The target is a bacterial cysteine-rich CPCC domain-containing protein.

Target sequence: MGYTCLVCNYDGLFEQPYTNGIASDEICPCCGFQYGYDDFDKKNSTFEEWRNRWIEEGCKWYSRSRKVPDKWDANEQLNIFRKTE

Starting minibinder: MIKFKLLALYHRYASIFKSFFDDDTYERLVVRQRERFREALENGSEEKIREAYRQLKEIARKLEENIESLDPEEIERYMLEVNKILKEMIKNQ

Computed backbone of the complex, before any changes:
Amino acid sequence: MGYTCLVCNYDGLFEQPYTNGIASDEICPCCGFQYGYDDFDKKNSTFEEWRNRWIEEGCKWYSRSRKVPDKWDANEQLNIFRKTE
Amino acid sequence: MIKFKLLALYHRYASIFKSFFDDDTYERLVVRQRERFREALENGSEEKIREAYRQLKEIARKLEENIESLDPEEIERYMLEVNKILKEMIKNQ
């Protein structure tokens, strides 16, 4: 339905995080990461640090303006990161 | 002159967005973009500024026609479109 957040794997972003190297400025409604501001050098460690903090804080839905999807499950969403290769 | 028109249009957008967003969202989506906007006015060619004005005016028309039916989520989408136009205005590609 939308594009995927590189931090939390939420798949309802309005825009790709990056198009031709240019950030979207979008705030992920799920984890609160803002592309173009919080991503500094686009390293995986930057995304991982935000993800870990979001998890430590309880995986709370960030946005007050964008609606939580029906049947949203943060643990299911994060499964891709739990099988690190 | 075209720069003044673009500045006025940007301030109109900021006012509309302020009424729909909580303070944190407004700060992160609108206020943080001010430097990019200033950069675009200083570094953009007159032709790029005219094109950006044309595109932003069209978005303003759509926004005003639909304002009573839009929710905050749809307004965020419009703001992302505005920011794309500003970024395109300052690109040397």

Every structure and binding outcome described here was computed, and none was measured.

The first mutant was R50E, at a helix 3 arginine of the binder that had no steady contact with the target. It was expected to be a stronger binder and became the baseline. Glu50 made no steady contact either, though binder Phe21, Asp22 and Arg32 settled against target Ser65, Arg64 and Asp25, respectively. Any benefit was presumably indirect.

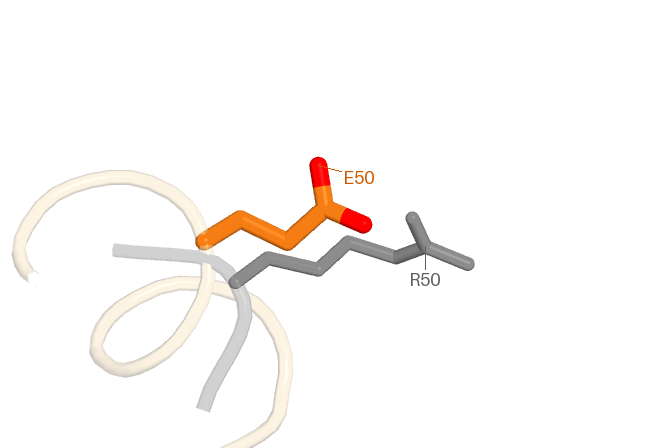
R50E, with no target residue near enough to draw; close-ups show old side chains in gray, new ones in orange and target residues in blue. These views use one predicted model apiece and draw its polar contacts as dashes; the text follows the consensus of the predictions, so the two can differ.

L29Q/N83S/K91A changed a leucine resting on target Ile27, an asparagine hydrogen-bonded to target Asp25 and a lysine without a steady partner. The set was computed to be strongly unfavorable. Gln29 and Ser83 kept those partners, but binder Arg32 and Leu80 lost their hold on target Asp25. That loss may have mattered, though no single mutation could be blamed.

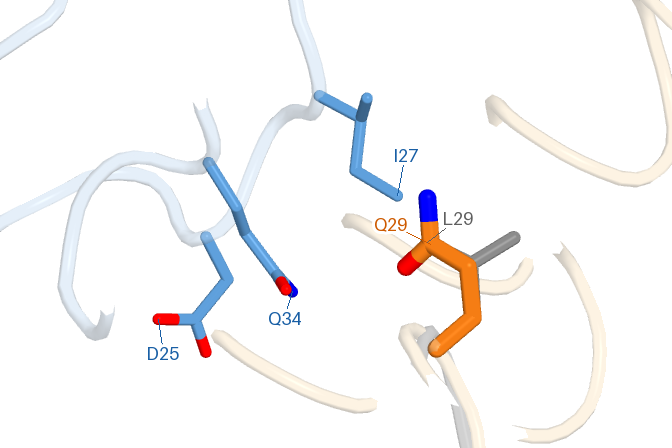
L29Q beside target Asp25, Ile27 and Gln34.

Next came R28K/E51K/N83S. Binder Arg28 lay against target Ile27 and Gln34, hydrogen-bonded to Tyr62 and the Gly32 backbone, and formed a salt bridge with Asp38. Binder Glu51 had no partner, and Asn83 bonded to target Asp25. Predicted binding was about unchanged, so the baseline stayed. Lys28 kept most of the contacts, while binder Arg32 switched from target Asp25 to Asp38, perhaps covering for the bridge that lysine dropped.

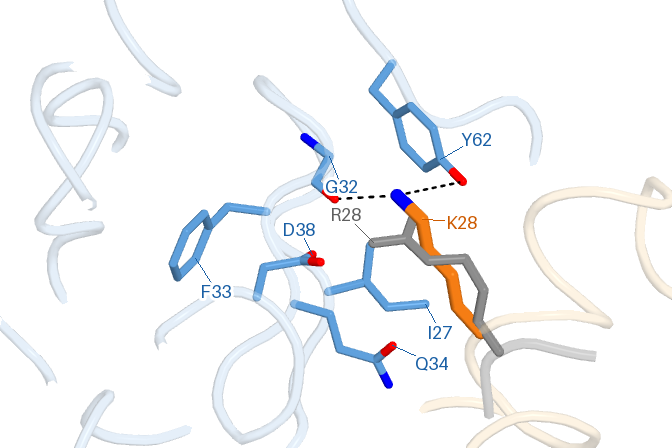
R28K among target Ile27, Gly32, Gln34, Asp38 and Tyr62.

L29N/R36V replaced the leucine on target Ile27 and an arginine that bonded to target Asp25 and the Ala23 backbone. This mutant was expected to be a much weaker binder. Asn29 only grazed the target, Val36 made no steady contact, and binder Arg32 also left target Asp25. Losing positive charge around that aspartate was a plausible cause.

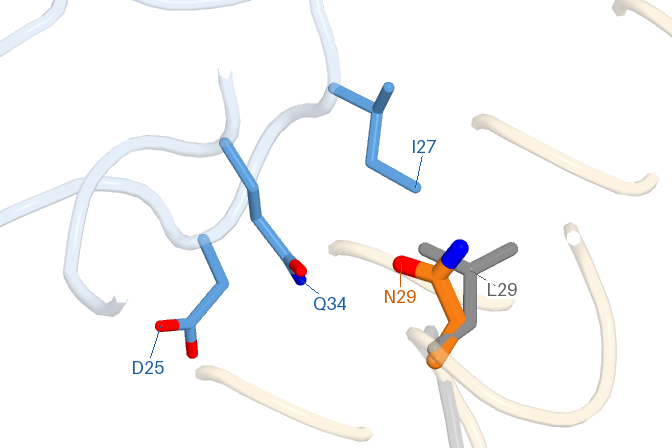
L29N near target Asp25, Ile27 and Gln34.

L29W/R32I changed the same leucine along with binder Arg32, which paired with target Asp25 and hydrogen-bonded to the Gly36 backbone. The pair was expected to hurt. Trp29 found no steady contact, and Ile32 leaned on target Gln34 and Tyr37. Either the missing contact with target Ile27 or isoleucine's inability to form a salt bridge could have been responsible.

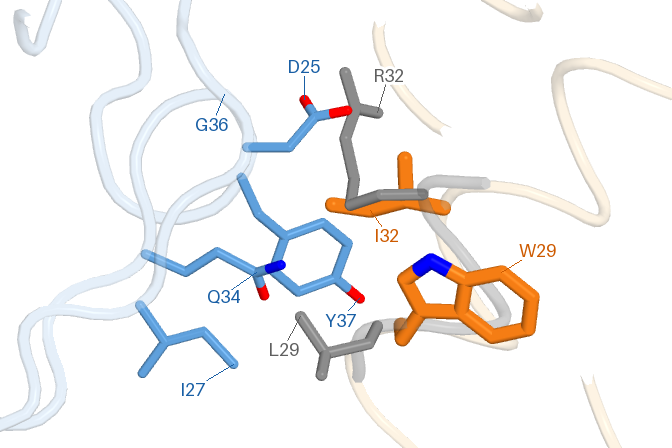
R32I and L29W with target Asp25, Ile27, Gln34, Gly36 and Tyr37.

R32E/E76Y reversed the charge facing target Asp25 and replaced a glutamate that touched target Phe14 and paired with Arg66. The result was computed to be highly unfavorable. The binder could not be placed reliably, so no new contacts could be read. Repulsion between binder Glu32 and the target's aspartates was one reasonable guess.

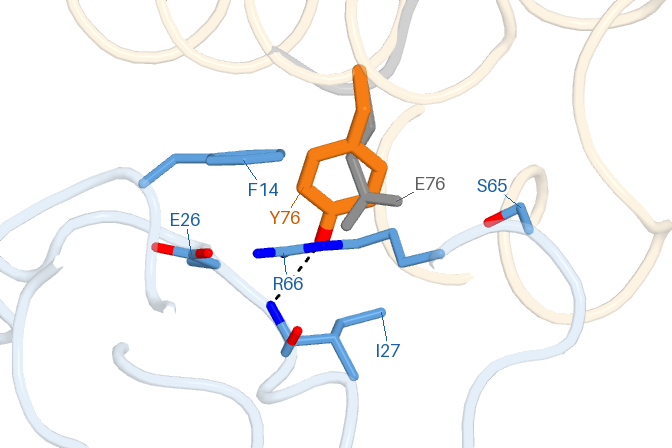
E76Y with target Phe14, Glu26, Ser65 and Arg66.

R28N/P72Q/E73D altered the arginine linking target Gly32, Asp38 and Tyr62, a proline against target Ser65, and a glutamate against target Phe14 and Arg66. A far weaker binder was expected. No trustworthy bound arrangement emerged. Asparagine may have been too short to span the partners of binder Arg28, but its effect was not isolated.

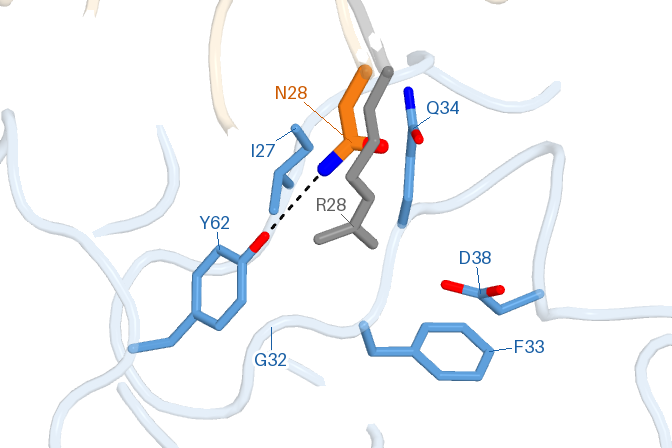
R28N with target Ile27, Gly32, Gln34, Asp38 and Tyr62.

K84R swapped a binder lysine that only brushed target Glu15. The mutation was expected to hurt. Arg84 had no steady partner, binder Phe21 left target Ser65, and binder Arg32 lost its bridge to target Asp25. With the charge preserved and so little contact to lose, the local change did not explain the result.

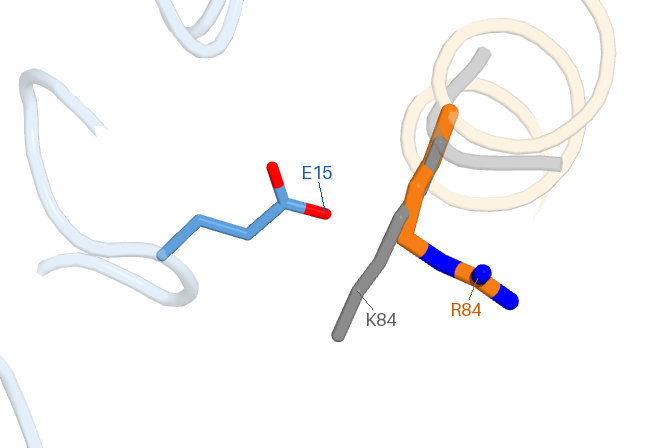
K84R beside target Glu15.

In T25Q/V31N, the binder's threonine had only skimmed target Tyr62, and its valine had no steady contact. The pair was computed to be favorable and joined R50E in the baseline. Gln25 hydrogen-bonded to target Ser65, Asn31 stayed free, and binder Arg32 and Arg36 nestled against target Gln34 and Asp25, respectively. Glutamine's longer reach may have contributed, though the mutations were not tested separately.

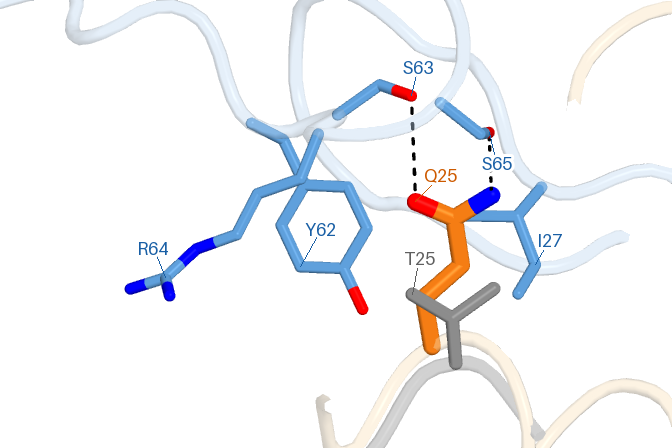
T25Q near target Tyr62, Ser63, Arg64 and Ser65.

L29V/L80Y changed two binder leucines, the first on target Ile27 and the second across target Phe14, Asp25 and Glu26. Together they were expected to hurt badly. Tyr80 kept its neighbors and added a hydrogen bond to the target Ile27 backbone, but Val29 hardly reached that residue, and binder Phe21 and Gln25 left target Ser65. A shorter side chain on one helix and a bulkier one on the other may have shifted the fit.

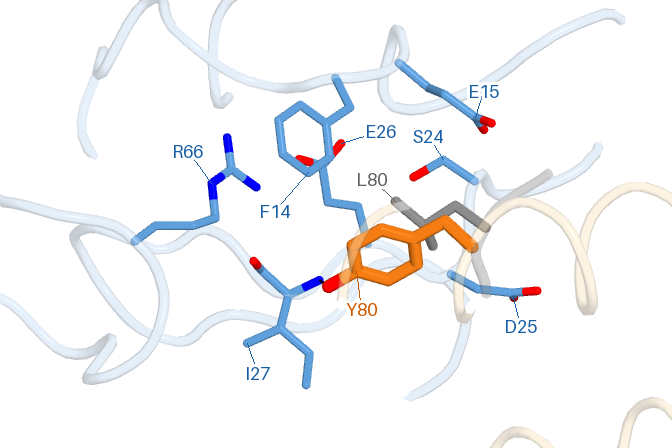
L80Y with target Phe14, Asp25, Glu26 and Ile27.

D23E/Q25T/V30E changed two binder residues without steady contacts and reverted the glutamine bonded to target Ser65. It was computed to be roughly neutral and was not kept. Neither glutamate engaged the target, and Thr25 lost the bond, while binder Glu73 gained one to the target Lys67 backbone. The glutamine's bond therefore seemed dispensable or replaceable.

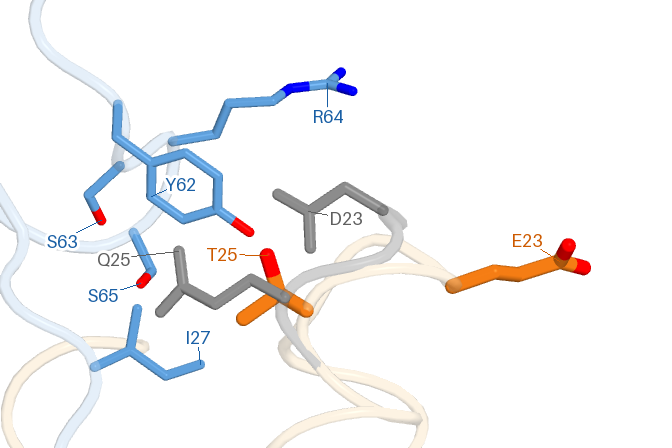
Q25T and D23E near target Ile27, Tyr62, Arg64 and Ser65.

N83S was then tried alone, at the binder asparagine that touched and hydrogen-bonded to target Asp25. This mutant was expected to be a much weaker binder. Ser83 kept both interactions, while binder Arg32 slipped off target Gln34. The contacts did not explain so large a drop, and the earlier neutral mutant containing N83S suggested that its cost depended on context.

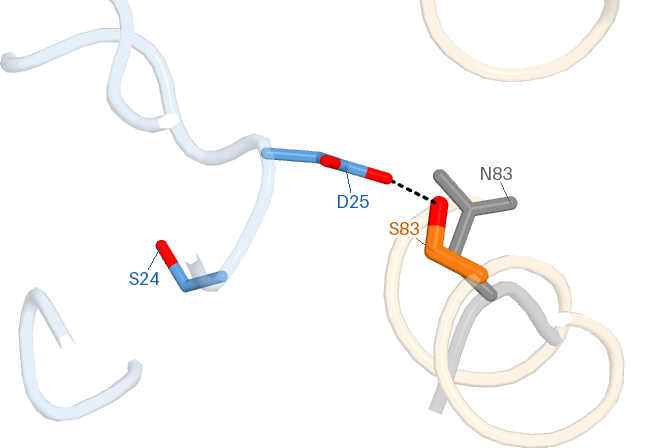
N83S beside target Ser24 and Asp25.

M1S/L29R/K62T replaced the leucine on target Ile27 and two binder residues with no steady partners. The combination was expected to help and became the baseline. Arg29 still lay on target Ile27, while Ser1 and Thr62 stayed unengaged. Binder Asp23 and Asp24 gained salt bridges to target Arg64, and binder Gln25 traded target Ser65 for the Tyr62 backbone. Arginine's long hydrocarbon stem probably stood in for leucine, but the gain belonged to the set as a whole.

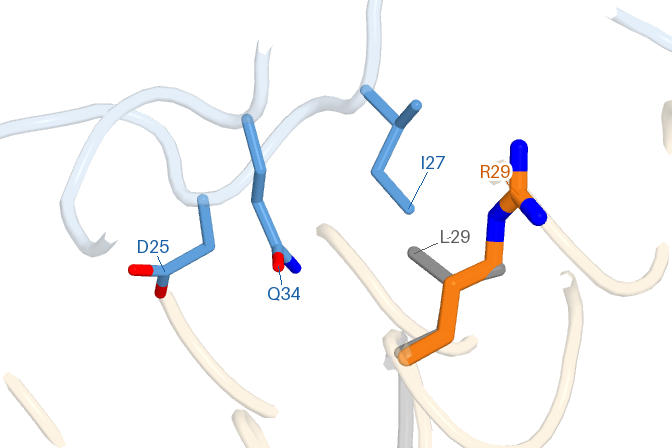
L29R with target Asp25, Ile27 and Gln34.

R32Y put an aromatic ring where the binder's arginine paired with target Asp25 and touched Gln34. It was computed to be strongly unfavorable. Tyr32 rested on target Gln34 and Tyr37, the salt bridge vanished, and binder Arg36 lost its bond to the target Ala23 backbone. Extra packing apparently could not replace a positive charge here.

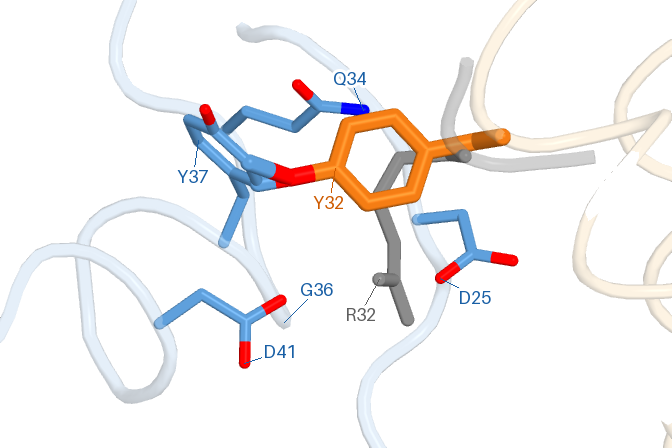
R32Y among target Asp25, Gln34, Gly36 and Tyr37.

D24F/R28H/E73R changed an aspartate paired with target Arg64, the arginine bonded to target Gly32, Asp38 and Tyr62, and a glutamate on target Phe14. Binding was expected to be far weaker. The model gave no dependable placement for the binder. Removing charged partners of target Arg64 and Asp38 together was a possible reason.

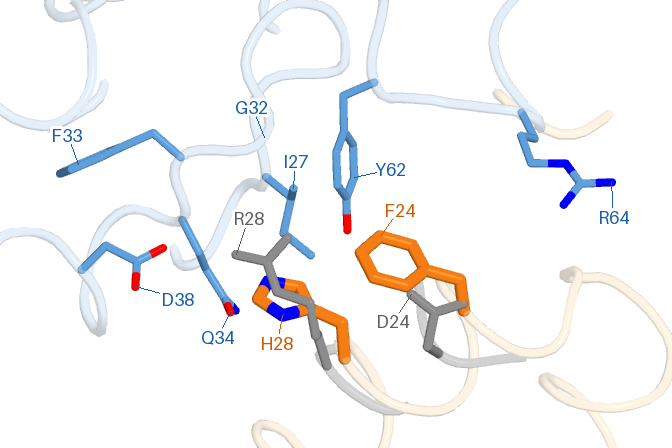
R28H and D24F with target Ile27, Asp38, Tyr62 and Arg64.

R32A/R77V/K91V removed the binder arginines facing target Asp25 and Phe14, respectively, plus an unengaged lysine. The mutant was expected to be a weaker binder. Ala32 touched target Asp25 and Tyr37, Val77 stayed on target Phe14, and Val91 remained free. Salt bridges from binder positions 32, 84 and 87 disappeared, which probably contributed.

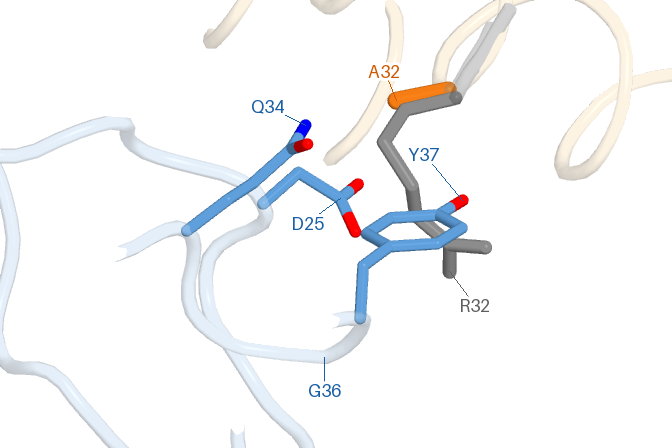
R32A near target Asp25, Gln34 and Tyr37.

R36M replaced the binder arginine that paired with target Asp25 and bonded to the Ala23 backbone. This single mutation was expected to hurt greatly. Met36 still touched target Asp25 but made neither polar interaction, and binder Asn83 lost its hydrogen bond to that aspartate. As with valine earlier, a nonpolar side chain seemed a poor substitute for arginine's charged tip.

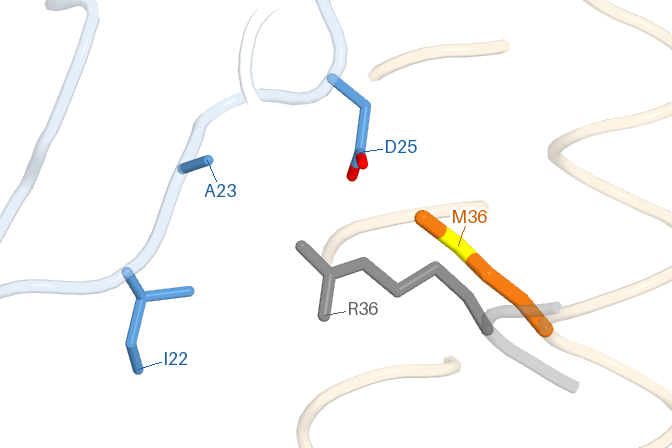
R36M beside target Ile22, Ala23 and Asp25.

Q25T/R28K changed the glutamine bonded to the backbone of target Tyr62 and Arg64, and the arginine reaching target Ile27, Gly32, Asp38 and Tyr62. The pair was computed to be very unfavorable. Both new residues contacted only target Ile27 and Tyr62, and binder Asp23 and Asp24 let go of target Arg64. Each mutation had appeared in a neutral mutant, so either their pairing or this baseline's grip on the target loop likely made them costly.

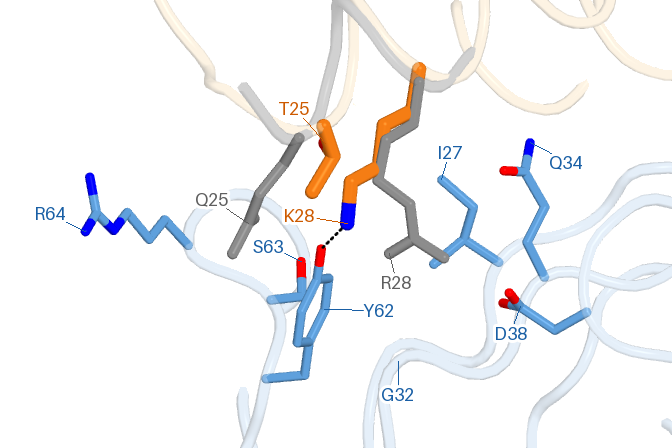
R28K and Q25T with target Ile27, Gly32, Asp38, Tyr62 and Arg64.

D23N/E73K/R77M neutralized an aspartate paired with target Arg64 and changed two binder residues lying on target Phe14. A much weaker binder was expected. Lys73 and Met77 stayed on the ring, but Asn23 lost its partner, and binder Arg36 and Glu76 lost hydrogen bonds to target Ala23 and Ser65, respectively. Removing negative charge near the target's arginine-bearing loop may have been the problem.

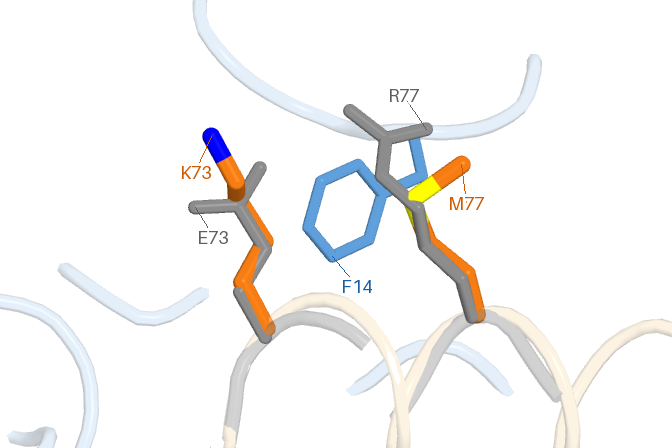
E73K and R77M against target Phe14.

The best design overall carried M1S/T25Q/L29R/V31N/R50E/K62T and was expected to be a far stronger binder than the start, with a confidently modelled interface.

Final sequence: SIKFKLLALYHRYASIFKSFFDDDQYERRVNRQRERFREALENGSEEKIEEAYRQLKEIARTLEENIESLDPEEIERYMLEVNKILKEMIKNQ

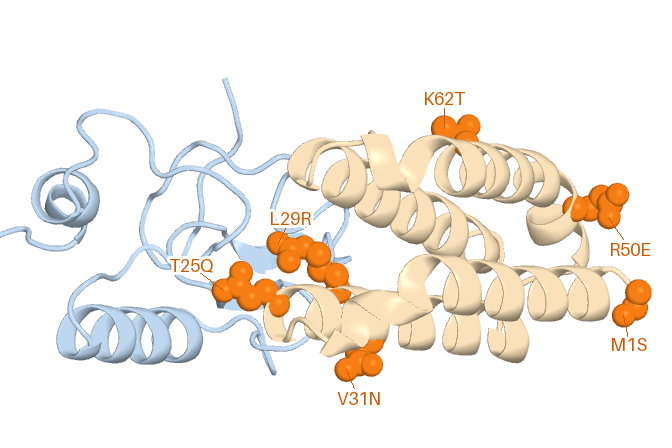
The final complex, with the target pale blue, the binder pale orange and side chains that differ from the start as orange spheres.

Overall, the predictions favored a binder that matched the target's charges through helices 2 and 4. Target Asp25 was best surrounded by binder Arg32, Arg36 and Lys87, with a hydrogen bond from Asn83. Single mutations gave the clearest support for the two arginines and the asparagine. Binder position 28 favored arginine, which reached target Gly32, Asp38 and Tyr62 at once. The target loop from Tyr62 to Arg66 suited acidic side chains at binder positions 23, 24 and 76, along with glutamine at 25.

For packing, the predictions favored leucine or arginine at binder position 29 against target Ile27, and retained binder Glu73, Arg77 and Leu80 around target Phe14. Lysine was preferred to arginine at binder position 84, near target Glu15. The changes to avoid, by these predictions, were uncharged or acidic residues at binder position 32, nonpolar ones at 36 and serine at 83. Shorter side chains at 28, tyrosine at 80 and removal of the loop-facing acids also looked unfavorable, although those were seen only in combination with other mutations.